# A nanobody against a virion structural protein

Our target is a virion structural protein, or possibly one domain of it. The site we are looking at combines strands with neighbouring loops, offering exposed backbone, acidic side chains and nonpolar patches.

Here is the target: MAILDKFLQYSDKQAITATAVSTNVVDAGATKNPAIGRDLGAGTPLYLFLNVSQTFTAAGAATLQATLQDSADNVTFADVASIGPLSLAQLTAGRGYNVGFPVPTRRYTRINYTVATGPMTAGVVSAHVVDGVIYNFNYPDYL

And here is the starting nanobody: EVQLVESGGGVVQPGGSLRLSCVASRIDFEYYNMAWYRQTPGNQRDWLATILSGGSTRYADSVKGRFTVSRDNAKNTVYLQMNSLRPEDTALYYCRDLIHGYWGQGTLVTVSS

Predicted structure:
């Protein structure tokens, strides 16, 4: 059961045209769920999963990088892990990417979406925590 | 499959320095986040440092200021520069890819007084 994905969603079909943070900040301390604990990744191997819900387009060679960040206070964030930078060819609808948590995070987590060589003219993502690798989605060089 | 090979371990006196290397193959390395860990007998592997595909770094408090992680994407290599080594840094050192979670075989560092 992927119990964590319902409480640990950063983006639900979030449109990204320029650098922005995820619509949701996940507060591991607020859930009171023993399987999650106070720090993400403390009891189980966890992954960030990013899904391209709508193909990205741009006038030039824009890229998207999704950086998982954590914080103790929901004010000052530090980088934990990232996906990308992804090119437009890697940002087509239906593609999925994951990256593992290297260490349990601090209480608050979010994603910072960095658009370089932008802006994007279209593109939508969803993102959440999963408790394993999602086998339906891979980086192109994995297979 | 991803293959990771660590090297550069050895015996060093306290206060000395070593540079570890991890060569990654069969991946498009520039898109991967990489991390270093170490393990002493009977203990879990401890996270030391992470370097993201974009170059951002983060360190465990126990090594901050003494260890530096870096990468050379042209050589598919991540490095761990370890300075001011202490006996408690004696361990088997591993690199790890953070997309698929593969580990290398490790390289032994011994800091003997």
């Amino acid at each position: 059961m992927a119990i964590l994905d319902k409480f640990l969603q950063y983006s639900d079909k979030q449109a990204i045209t320029a650098t922005a943070v995820s619509t949701n900040v996940v507060d591991a301390g607020a859930t009171k769920n023993p399987a999650i604990g106070r720090d993400l990744g403390a009891g189980t191997p966890l992954y960030l999963f990013l899904n391209v819900s709508q193909t990205f387009t741009a006038a030039g060679a824009a890229t998207l990088q999704a950086t998982l960040q954590d914080s103790a206070d929901n004010v000052t964030f530090a980088d934990v892990a990232s996906i990308g930078p992804l090119s437009l060819a890697q940002l087509t609808a239906g593609r999925g990417y994951n990256v593992g948590f290297p260490v349990p995070t601090r209480r608050y987590t979010r994603i910072n979406y960095t658009v370089a060589t932008g802006p994007m003219t279209a593109g939508v993502v969803s993102a959440h925590v999963v408790d394993g690798v999602i086998y339906n989605f891979n980086y192109p060089d994995y297979l | 499959e991803v293959q990771l090979v660590e090297s550069g371990g050895g015996v060093v006196q306290p206060g000395g320095s070593l540079r570890l290397s991890c060569v990654a193959s069969r991946i498009d390395f520039e898109y991967y986040n990489m991390a270093w860990y170490r393990q002493t007998p009977g203990n879990q592997r401890d996270w030391l440092a992470t370097i993201l595909s974009g170059g951002s770094t983060r360190y465990a408090d126990s090594v901050k200021g003494r260890f530096t992680v870096s990468r050379d994407n042209a050589k598919n290599t991540v490095y761990l520069q370890m300075n001011s080594l202490r006996p408690e840094d004696t361990a088997l050192y591993y690199c790890r890819d953070l997309i698929h979670g593969y580990w290398g075989q490790g390289t032994l560092v011994t800091v003997s007084s």

Numbering runs sequentially along each chain, with no antibody scheme. Every structure here, and every gain, loss or tie in binding, is a computed estimate rather than a measurement. Each candidate is built on the running best and compared with it.

## CDR2 and the strand it faces

We begin with L52Y in CDR2 and Y102D in CDR3. Their effect on the target: probable impairment, and a large one. The binder's L52 packs against target D79 and A81, while its Y102 holds no lasting contact. After the swaps, the model cannot place the nanobody reliably. Tyrosine may be too bulky at 52, but the new aspartate could also contribute.

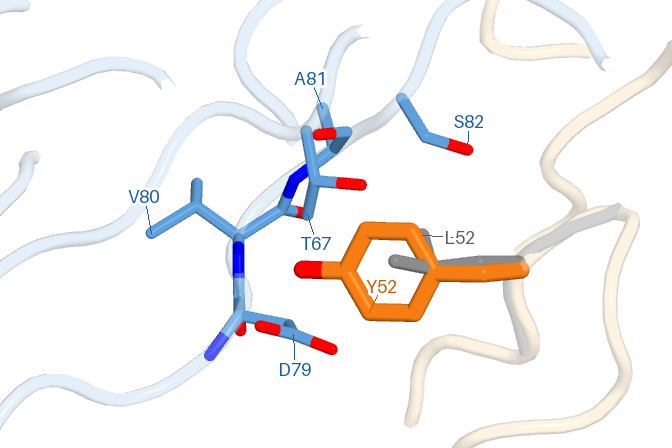
L52Y, laid onto the earlier pose, with the old side chain gray, the new one orange and target T67 and D79 to S82 blue. In every panel, a dashed line is a polar contact in that particular model; a bond that most other predictions lack is treated as absent in the text.

The L52G variant shows sharply reduced predicted binding. Glycine removes the side chain that rests on target D79 and A81, and no convincing complex emerges. Since this swap comes alone, it suggests that leucine's packing matters.

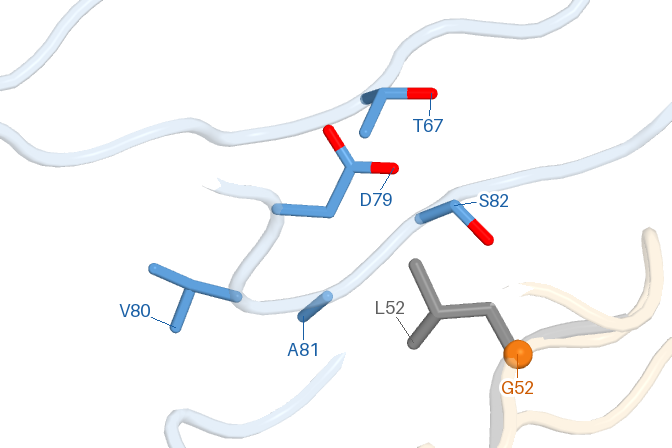
L52G, laid onto the earlier pose, beside target T67 and D79 to S82.

## Along CDR3

Basically, L98F pushes predicted binding far downward. The binder's L98 hydrogen-bonds, backbone to backbone, with target G100 and lies against target P102. Phenylalanine could make the same bond, yet the pose becomes uncertain. Perhaps its rigid ring keeps the backbones apart.

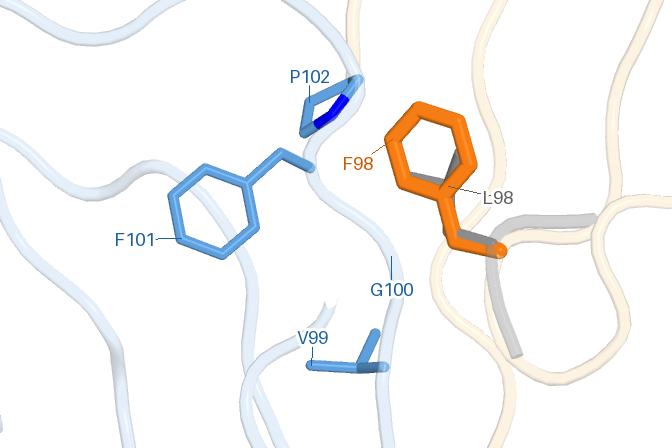
L98F, laid onto the earlier pose, next to target V99 to P102.

Now Y102I on the target: probable improvement. Neither the tyrosine nor the isoleucine holds a steady contact with the target, so contacts don't explain the gain. A branched side chain might favor a useful CDR3 shape, but that is a guess. We carry Y102I forward as the running best.

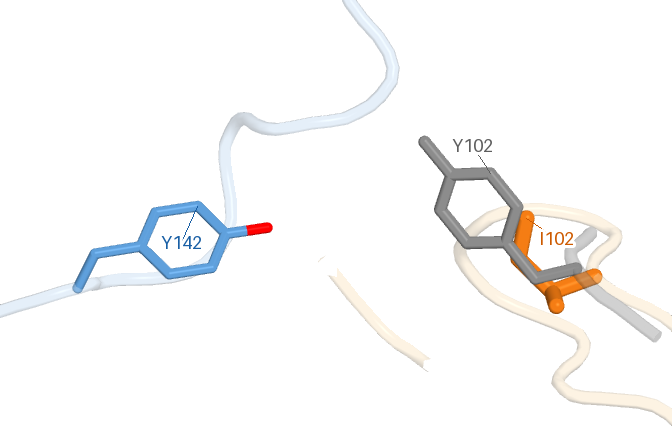
Y102I, shown with target Y142.

The variant with D28L in CDR1 and I99Y in CDR3 shows much weaker predicted binding. The binder's D28 has no persistent partner. Its I99, which packed against target Y139 at the start, makes a backbone hydrogen bond to target N98 in the running best. The candidate has no dependable pose. A ring might disturb that backbone contact, though we cannot separate the swaps.

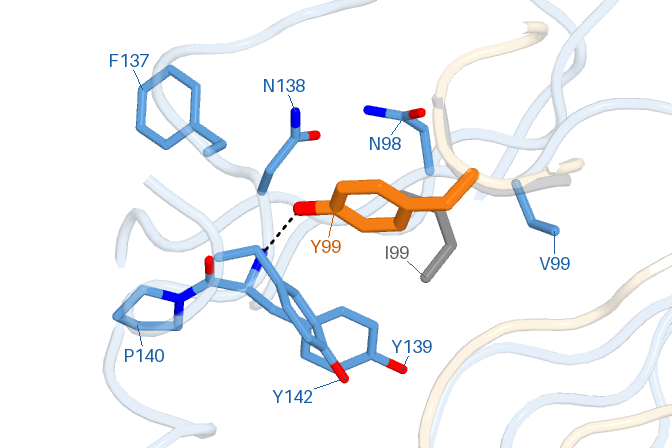
I99Y among target N98, V99, F137, Y139 and Y142.

With G101Y, predicted binding heads steeply downward. The binder's G101 only grazes target Y47, and with tyrosine there the model finds no clear docking arrangement. Glycine fits tight spaces and allows unusual backbone angles, and the loop may need either property.

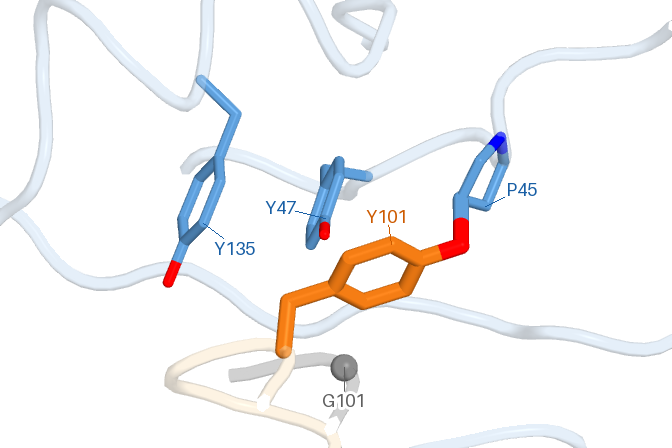
G101Y near target P45, Y47 and Y135.

## Where CDR2 and CDR3 hold the target

Next, R58Y with I99W: a large probable impairment. In CDR2, R58 forms a salt bridge with target D70 and a hydrogen bond to the backbone of target D79, although it also sits near the target's positive R106. Tyrosine gives up the charge, while tryptophan adds bulk where I99 bonds to target N98. Either could explain why the pose is no longer trustworthy.

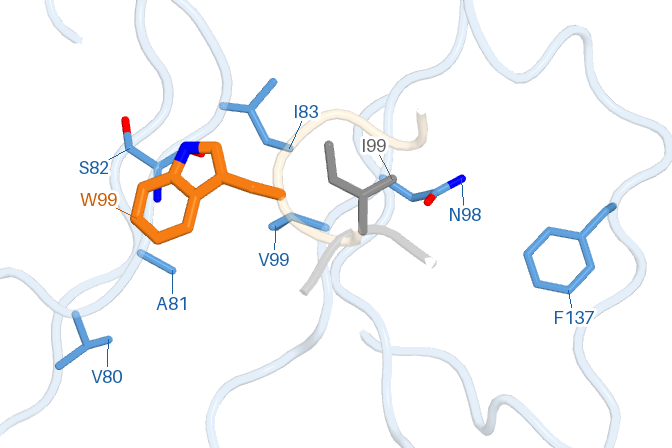
I99W with target V80 to I83, N98, V99 and F137.

The candidate pairing R58K with H100Y shows greatly reduced predicted binding. Lysine keeps the charge, but lacks the broad guanidinium group that can reach target D70 and D79 together. In CDR3, H100 hydrogen-bonds to target N138 and Y142, a geometry tyrosine may not match. The complex is unresolved, and we cannot assign the loss to either swap.

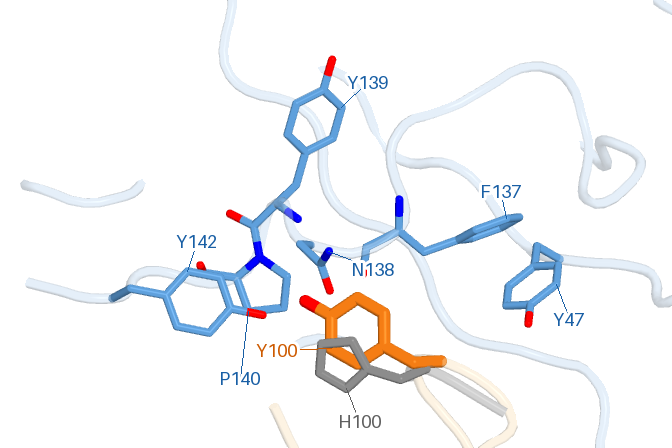
H100Y, laid onto the earlier pose, beside target Y47, F137 to P140 and Y142.

Basically, L52R drives predicted binding a long way down. You might expect arginine to pair with target D79, which the leucine packs against along with A81, but no credible pose appears. With glycine and tyrosine also in mind, I infer that this spot prefers a medium-sized nonpolar side chain.

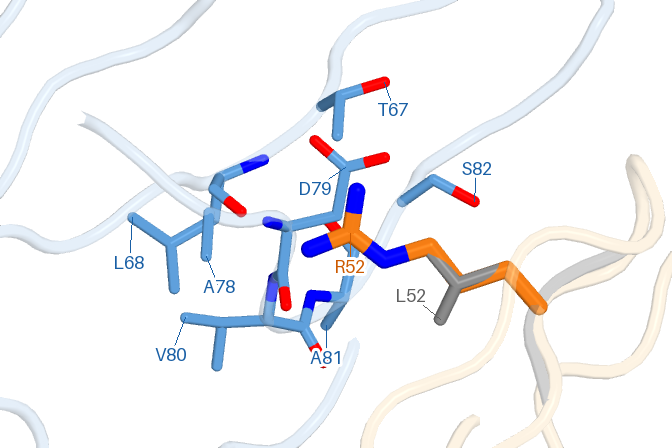
L52R, laid onto the earlier pose, facing target T67, L68 and A78 to S82.

## CDR1 alongside CDR3

Take D28I and H100M: probable impairment, by a wide margin. The binder's D28 has no regular target contact to lose, but methionine cannot reproduce histidine's side-chain hydrogen bonding near target N138 and Y142. That is a plausible reason for the uncertain placement, though an effect of D28I on CDR1 remains possible.

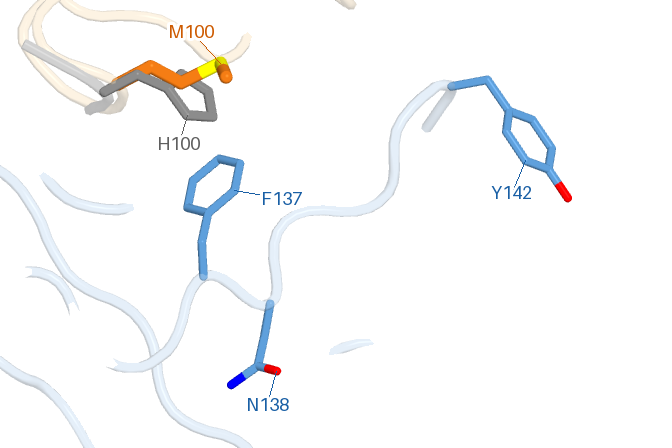
H100M with target F137, N138 and Y142.

The N33L and H100Y variant shows far lower predicted binding. In CDR1, N33 hydrogen-bonds to both the backbone and side chain of target S82. Leucine is similar in size but has no polar tip, and the H100 bonds to target N138 and Y142 are at stake too. The model settles on no pose, and either swap could be responsible.

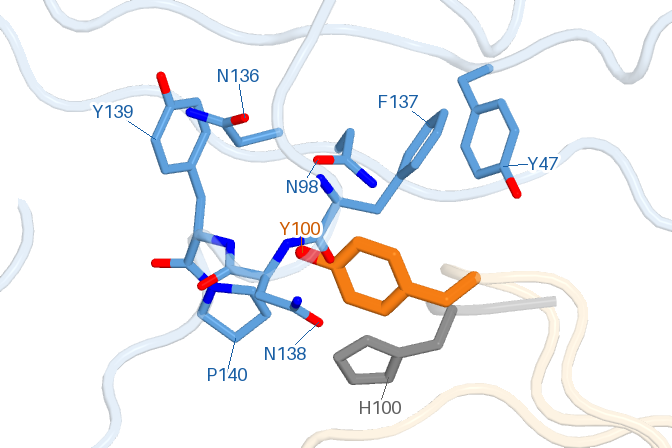
H100Y, laid onto the earlier pose, near target Y47, N98 and N136 to P140.

Together, D28Y and Y32R, both in CDR1, push predicted binding strongly downward. The binder's D28 makes no sustained contact and its Y32 merely brushes target Y142, yet the candidate cannot be docked with confidence. Those contacts explain little. Changes in loop shape or charge might be involved.

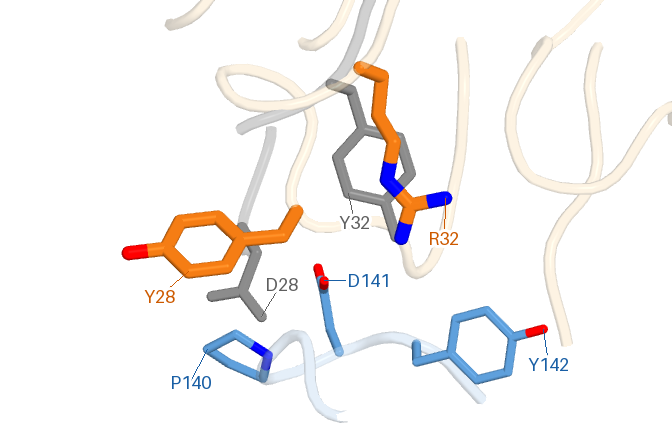
D28Y and Y32R beside target P140, D141 and Y142.

N33D with G101A on the target: a large probable impairment. Aspartate keeps asparagine's shape, but trades a hydrogen-bond donor for a negative charge beside target S82. Alanine adds a methyl group at the glycine that skims target Y47. Both changes are small, and one or both apparently suffice to leave the pose undefined.

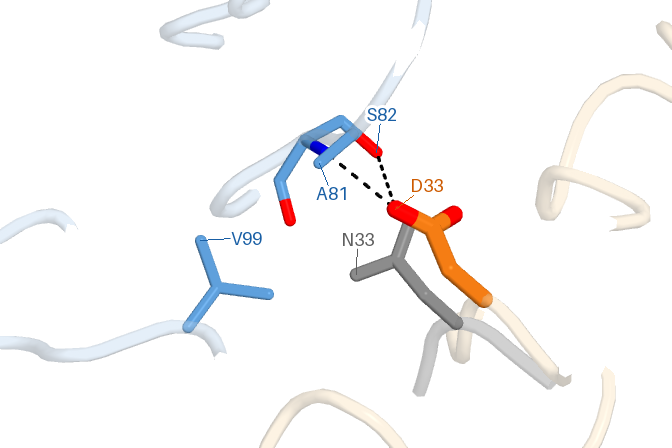
N33D with target A81, S82 and V99.

The variant carrying R26L in CDR1 and L98P in CDR3 shows heavily reduced predicted binding, again with no reliable pose. The binder's R26 has only a glancing contact with target Y142. Proline lacks an amide hydrogen and constrains the backbone, so it may upset the pairing with target G100 and the packing on P102. That fits the phenylalanine result, though R26L may contribute.

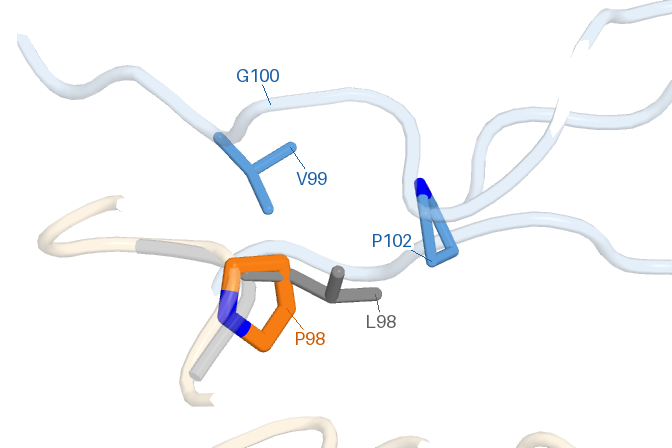
L98P next to target V99, G100 and P102.

Basically, R26K with Y32L pushes predicted binding upward. Both original CDR1 residues lightly touch target Y142, and neither replacement keeps a steady contact. Elsewhere, the binder's I99 gains packing against target V99. The benefit may therefore be indirect, through the way the loops settle, and neither swap can take sole credit. Both join the running best.

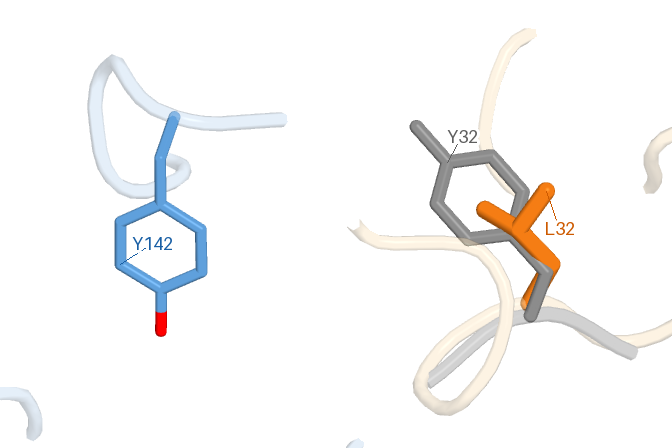
Y32L, shown with target Y142.

## The interface as a whole

The best design overall carries R26K, Y32L and Y102I. It is predicted to bind far better than the start, with moderate confidence in the modelled interface.

Here is its sequence: EVQLVESGGGVVQPGGSLRLSCVASKIDFEYLNMAWYRQTPGNQRDWLATILSGGSTRYADSVKGRFTVSRDNAKNTVYLQMNSLRPEDTALYYCRDLIHGIWGQGTLVTVSS

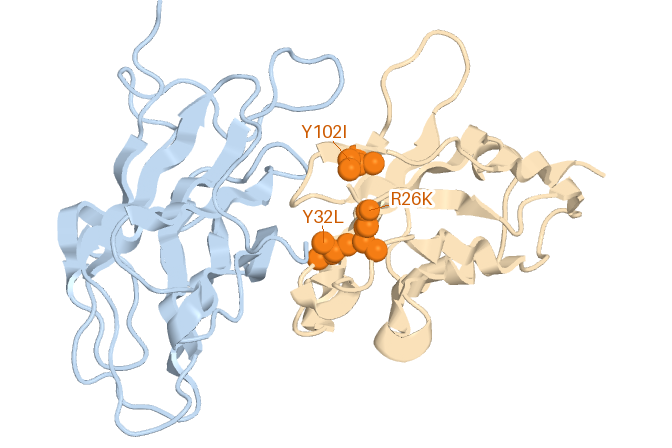
The whole final complex, with the target pale blue, the binder pale orange and the side chains that differ from the start as orange spheres.

So what does this target want? The predictions favor medium-sized aliphatic side chains at binder positions 52, 98 and 99: L52 on target D79 and A81, L98 on P102 with its backbone bonded to G100, and I99 on V99.

Around these, the modelled interface uses polar partners: binder N33 for target S82, S53 for the G84 backbone, S56 for D79, and R58 for D70 and the D79 backbone. Aromatics complete it, with binder Y37 on target P102, W47 on P102 and V103, and Y31 on Y142 and L143. The serines and these aromatics were never varied, so their roles rest on the modelled contacts alone.

The predictions argue against glycine or arginine at binder 52, phenylalanine at 98 and tyrosine at 101. They also favor keeping N33, R58, I99 and H100, although these changed only in paired swaps. The predicted gains come from the margins, with K26, L32 and I102, none of which holds a steady contact with the target.